Designing a minibinder for an XpsR family regulator

How can a small protein cover greasy side chains while satisfying the polar groups scattered among them? That is the problem posed by this site on an XpsR family transcriptional regulator from Cupriavidus, where helices and loops mix nonpolar, polar and charged residues. Nothing here was assayed: all structures and effects on binding are model predictions.

Target sequence: MGKWLNHQRIARIMAAARAQALGIRLDDNDWKAYYRDELYAPDGAQFKLNLFPLPVMLDGLTPWSKVFRGQSELVPKDRYLDLCRHGGRFRFLRTLCAHWRPKVVVCIGYRQADDFVRAFGLEQVACEERQLQPADQVRTLQIYKRDGTTWILCPALAGSAGLTSDVQLNAFGELLGASLAPSDFDHHRAAACGQGRLPESLNALLAGSASGGLPGGGYPAQRHHHPDLRDARQHRSDFVPQAM

Starting binder: MLPVPPSIEKLARRIVAEFLGDDDDEDDIDINLYALENDDDDIYIGIFRDKSGDLYVLVLTDDGIEIGPILLA

The 73-residue binder meets the target mainly through its strands. Every substitution below is in the binder, and each mutant is compared with the best design so far.

What does L71F do in the fifth strand, where leucine only grazes target R89 and F92? The calculation strongly favors it, and it becomes the best design so far. The binder shifts, and phenylalanine lies against target G88, R89 and F92, with a backbone hydrogen bond to R89. The broad ring probably fills this surface better, outweighing a lost hydrogen bond from binder Y34 to the backbone of target G70.

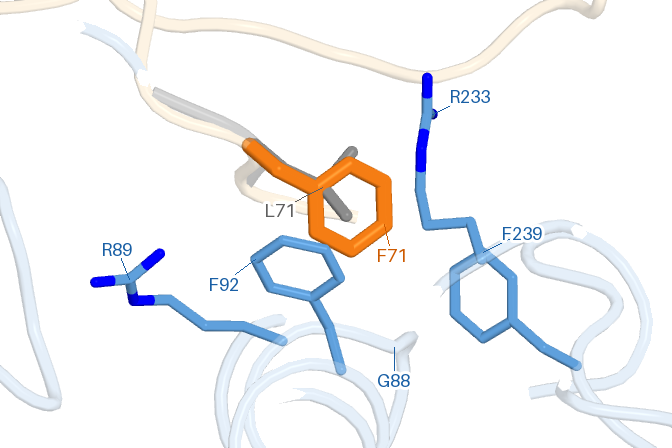
L71F, with the old side chain gray, the new one orange and target residues, including G88, R89 and F92, blue. In every panel, a dashed line is a polar contact in that particular model; only those that persist from model to model count as bonds in the text.

How do D40R, L55S, V57H and L72Q fare together? Binder D40 now has no lasting contact, L55 touches target E73, V57 touches L54, and L72 rests on P53, Y80 and L83 while bonding backbone to backbone with R89. The ranking is about the same, so the mutant is set aside. In a different pose, binder H57 adds contact with target P53 and a hydrogen bond to Y80, while Q72 loses the nonpolar contacts and bonds to the G87 backbone instead. Gains and losses may cancel.

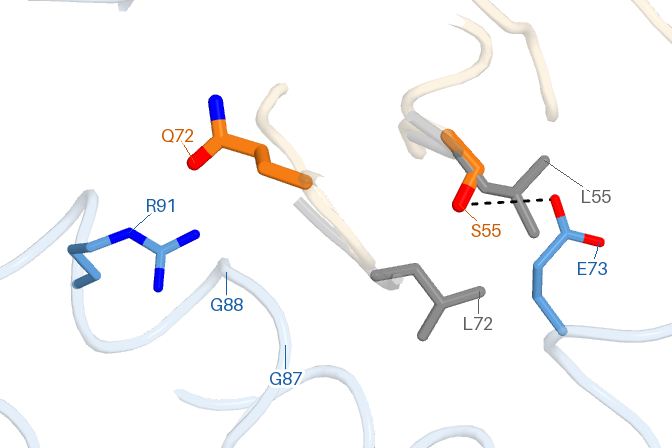
L72Q and L55S, with target E73, G87, G88 and R91.

What about N38D, I47G, I67Y and F71I? Binder N38 skims target L61, P215 and G216, I47 meets Q71, I67 meets Y219, and F71 covers G88, R89 and F92. This mutant ranks far worse, and the model cannot place it reliably. Losing the ring at 71 is a plausible cause, as is putting flexible glycine in a strand, but the effects cannot be separated.

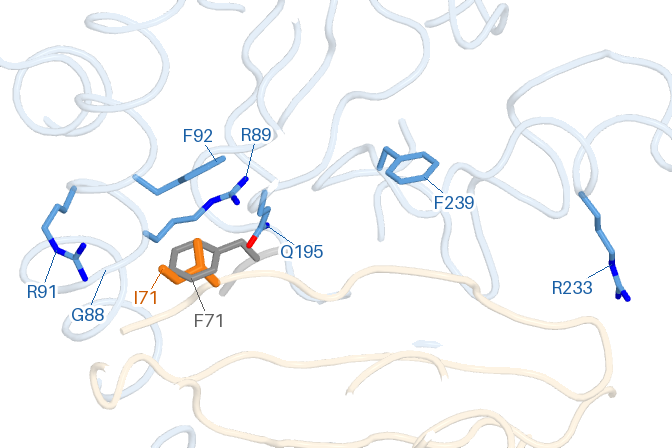
F71I, with target G88, R89 and F92.

Does D39T matter, at a loop position with no persistent hold on the target? The calculation is indifferent, and D39 stays. Although the binder moves, threonine finds no regular partner either, which suggests that this charge contributes little.

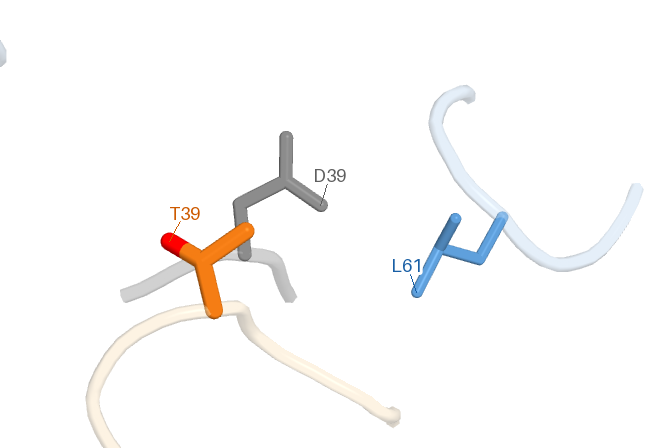
D39T, with target L61.

What happens with L36Y, N38E, I67D and I70S? Binder L36 touches target L58, N38 skims L61, P215 and G216, I67 meets Y219, and I70 rests on P53. The set is predicted to boost binding, and all four substitutions are carried forward. In an adjusted pose, binder Y36 lies against target M57 and V67, and D67 hydrogen-bonds to N50. Binder E38 only brushes target M57 and L58, and S70 brushes P53 and R89, while V57 gains contact with P53. The added ring and polar bond could both help, but neither is tested alone.

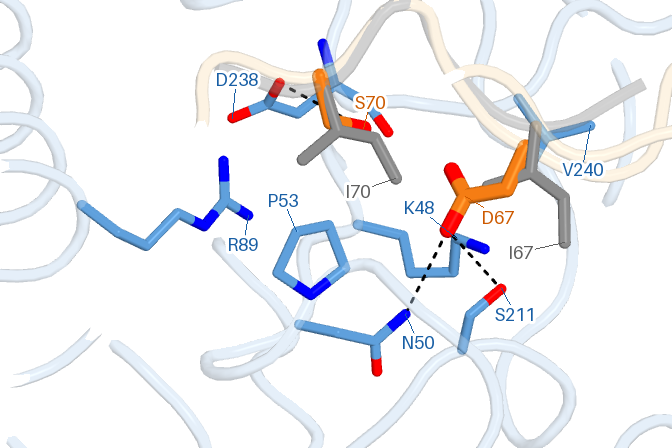
I67D and I70S, with target residues including N50, P53 and R89.

How does V59I fare, where the third strand's valine sits against target P55? It ranks about level and is not kept. Isoleucine meets the same proline as the binder shifts, so the extra carbon seems to add nothing useful.

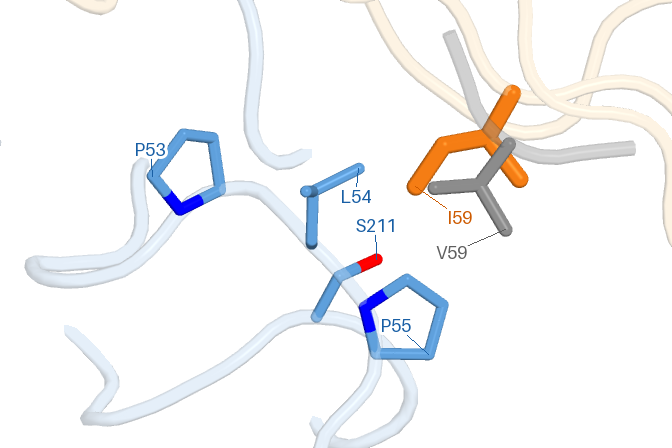
V59I, with target P53, L54, P55 and S211.

What follows from Y34L in the first strand, where tyrosine covers target V67, F68 and Q71 and hydrogen-bonds to Q71? The calculation disfavors it, so Y34 stays. Leucine keeps only the F68 contact, and as the binder moves, its N32 also loses a hydrogen bond to target Q71. Tyrosine probably suits this patch by offering both a wide nonpolar face and a polar tip.

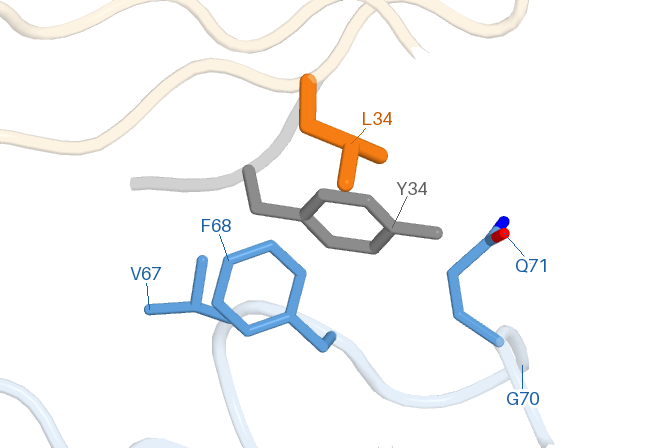
Y34L, with target V67, F68, G70 and Q71.

And E18T, L20E, V57Y and P69D? Binder V57 nestles against target P53 and L54, whereas E18 and L20 in the helix and P69 in a loop have no regular target partners. The mutant is heavily disfavored, and no trustworthy arrangement emerges. Tyrosine might crowd the interface, or the new charges might disturb the binder's fold, but there are no contacts to decide the matter.

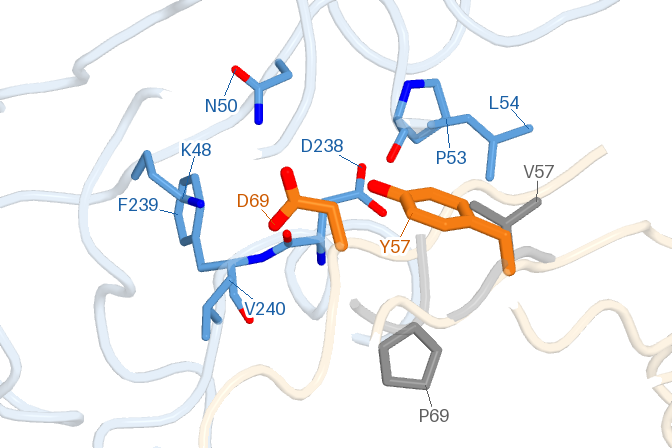
P69D and V57Y, with target residues including N50, P53 and L54.

What does L72V do, given that leucine reaches target P53, Y80 and L83 and shares a backbone hydrogen bond with R89? Predicted binding is essentially unchanged, and L72 is retained. Valine loses the side-chain contacts but keeps the backbone bond. The binder resettles, bringing its Y34, I47 and A73 against target G70, F68 and G87, respectively, which may compensate.

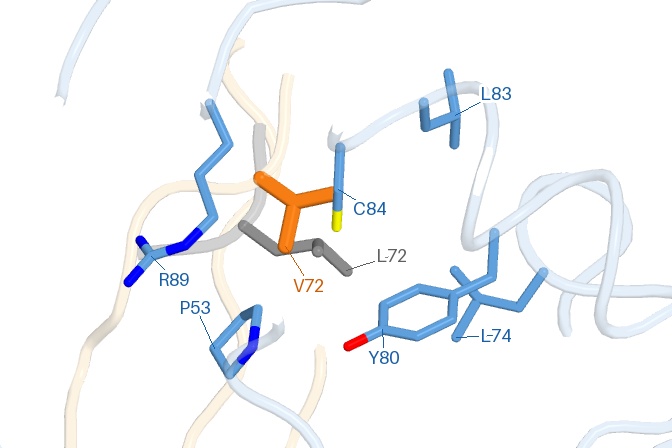
L72V, with target residues including P53, Y80, L83 and R89.

How do E18Y, Y34M, F71M and A73M combine? Binder E18 has no lasting contact, Y34 holds target V67, F68 and Q71, F71 covers G88, R89 and F92, and A73 touches L83. They are predicted to diminish binding sharply. In a different pose, binder M34 retains only target F68, and M71 keeps F92 and the R89 backbone bond but trades its other contacts for Q195. Binder Y18 reaches target A190 and R197, and M73 adds E73. These gains apparently cannot offset the loss of two aromatic rings, though no single substitution can be blamed.

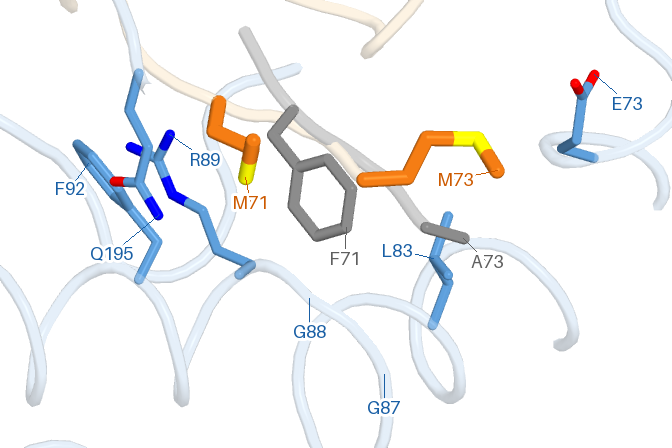
F71M and A73M, with target residues including E73, L83, R89 and F92.

What comes of E38N, G68S, F71G and L72S? Binder E38 brushes target M57 and L58, G68 has no consistent partner, and F71 and L72 together span P53, Y80, L83, G88, R89 and F92. The ranking falls steeply, and the binder's position becomes uncertain. A likely reason is that glycine and serine strip much of the nonpolar surface from the fifth strand.

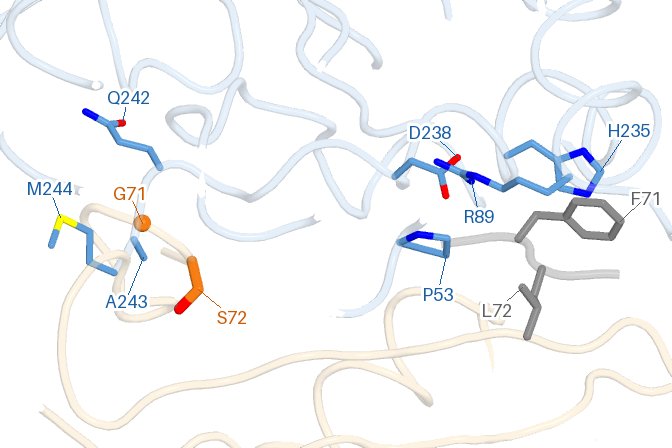
L72S and F71G, with target residues including P53 and R89.

What is the effect of Y34F, I43H, E66D and D67I? Binder Y34 touches target V67 and F68 and bonds to Q71, I43 grazes P55, E66 forms a salt bridge with K3, and D67 bonds to N50. This combination ranks far worse. The binder shifts, and its F34 keeps target V67 and F68 but loses Q71, as does its N32. Binder D66 and I67 give up the K3 and N50 interactions for glancing contacts, H43 finds no regular partner, and I45 leaves target L54. The combined loss of polar links probably explains the drop.

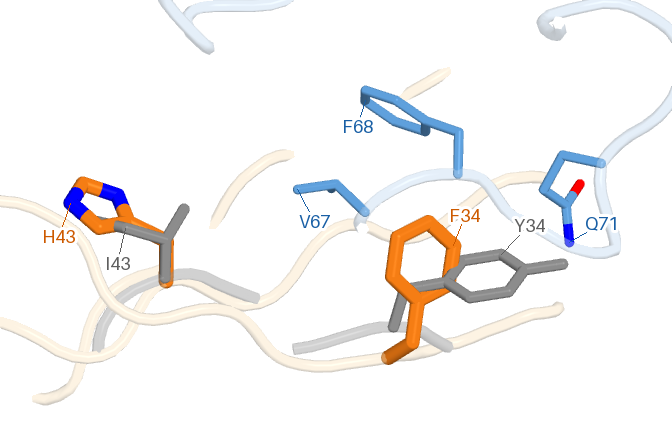
Y34F and I43H, with target V67, F68 and Q71.

Does I65R make a difference, where the fourth strand's isoleucine makes no sustained target contact? The mutant ranks about the same and is not adopted. Arginine merely skims target Q222, seemingly too little to matter. A shift brings binder M1 to target R69 and binder I47 to F68, without evident benefit.

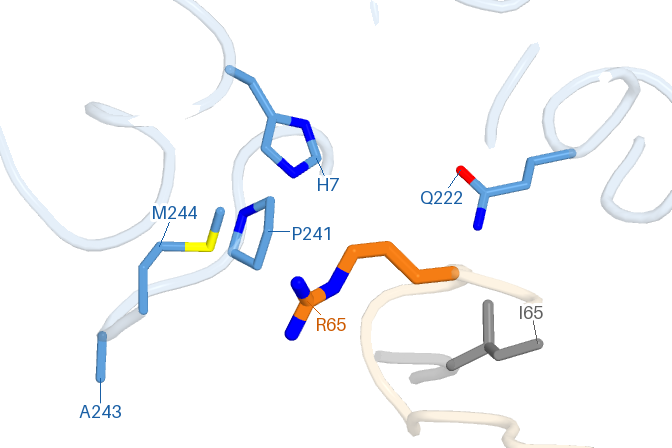
I65R, with target residues including H7 and Q222.

What about I45K, R49K, D63F and L72I? Binder I45 sits against target L54, P55 and F68, R49 forms a salt bridge with E73, D63 has no regular partner, and L72 meets P53, Y80, L83 and the R89 backbone. The calculation strongly disfavors the set. Yet binder K45 and K49 keep their predecessors' partners, F63 stays unengaged, and I72 just trades target Y80 for C84. As the pose moves, binder Y36 leaves target M57 and V67 for L58. One suspect is the charge of K45, since burying it among nonpolar residues is usually costly.

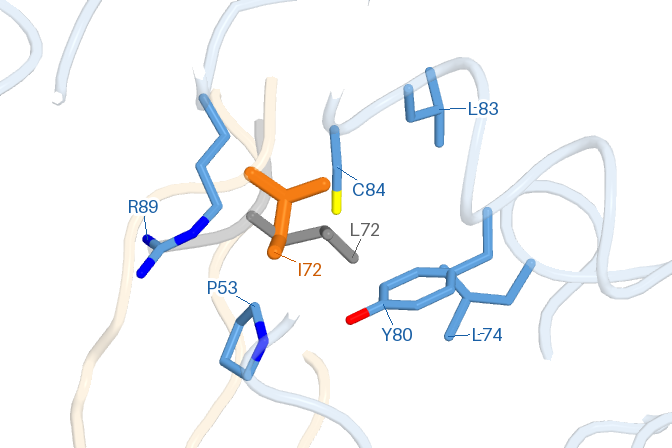
L72I, with target residues including P53, Y80, L83 and C84.

How does S52D fare, in a loop where serine makes no enduring target contact? Predicted binding hardly changes, so S52 stays. The binder moves, but aspartate also goes without a partner, which probably explains the lack of effect.

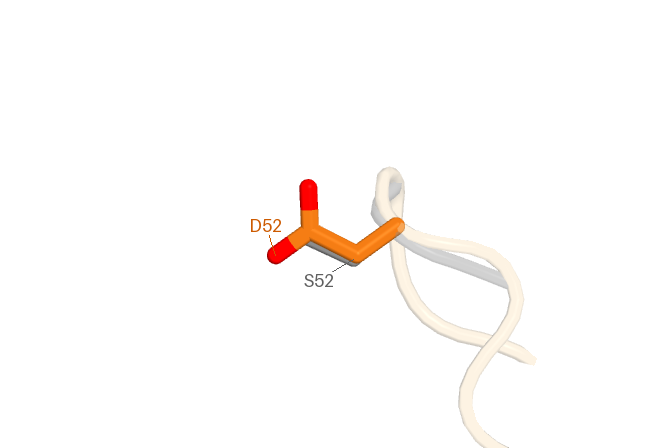
S52D, with no target residue close enough to be drawn.

The best design overall carries L71F together with L36Y, N38E, I67D and I70S. It ranks far better than the start, and the model is confident of its interface.

Final binder: MLPVPPSIEKLARRIVAEFLGDDDDEDDIDINLYAYEEDDDDIYIGIFRDKSGDLYVLVLTDDGIEDGPSFLA

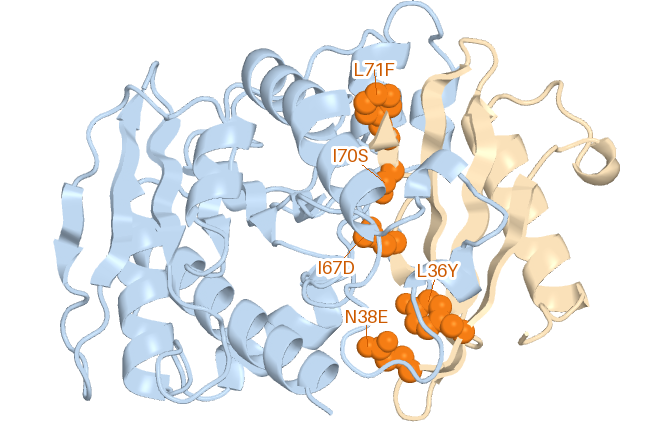
The final complex, with the target pale blue, the binder pale orange and side chains that differ from the start as orange spheres.

The predictions favor two aromatic anchors on the binder: phenylalanine at 71 against target G88, R89 and F92, and tyrosine at 34 across V67, F68 and Q71. These have the clearest support, from single substitutions. Between them, binder I45, V57 and V59 cover the nonpolar target stretch from P53 to P55. Binder 72 tolerates valine as well as leucine, with its backbone bond to target R89 intact.

With less certainty, the predictions also favor binder Y36 against target M57 and V67, and polar side chains matched to partners: binder N32 with target Q71, D67 with N50, E66 with K3, R49 with E73 and D50 with R230. They argue against giving up either anchoring ring and, on evidence from combined substitutions, against placing charge at 45 or removing several polar links at once. The changes tried at binder 39, 52 and 65, which scarcely engage the target, offer no predicted gain.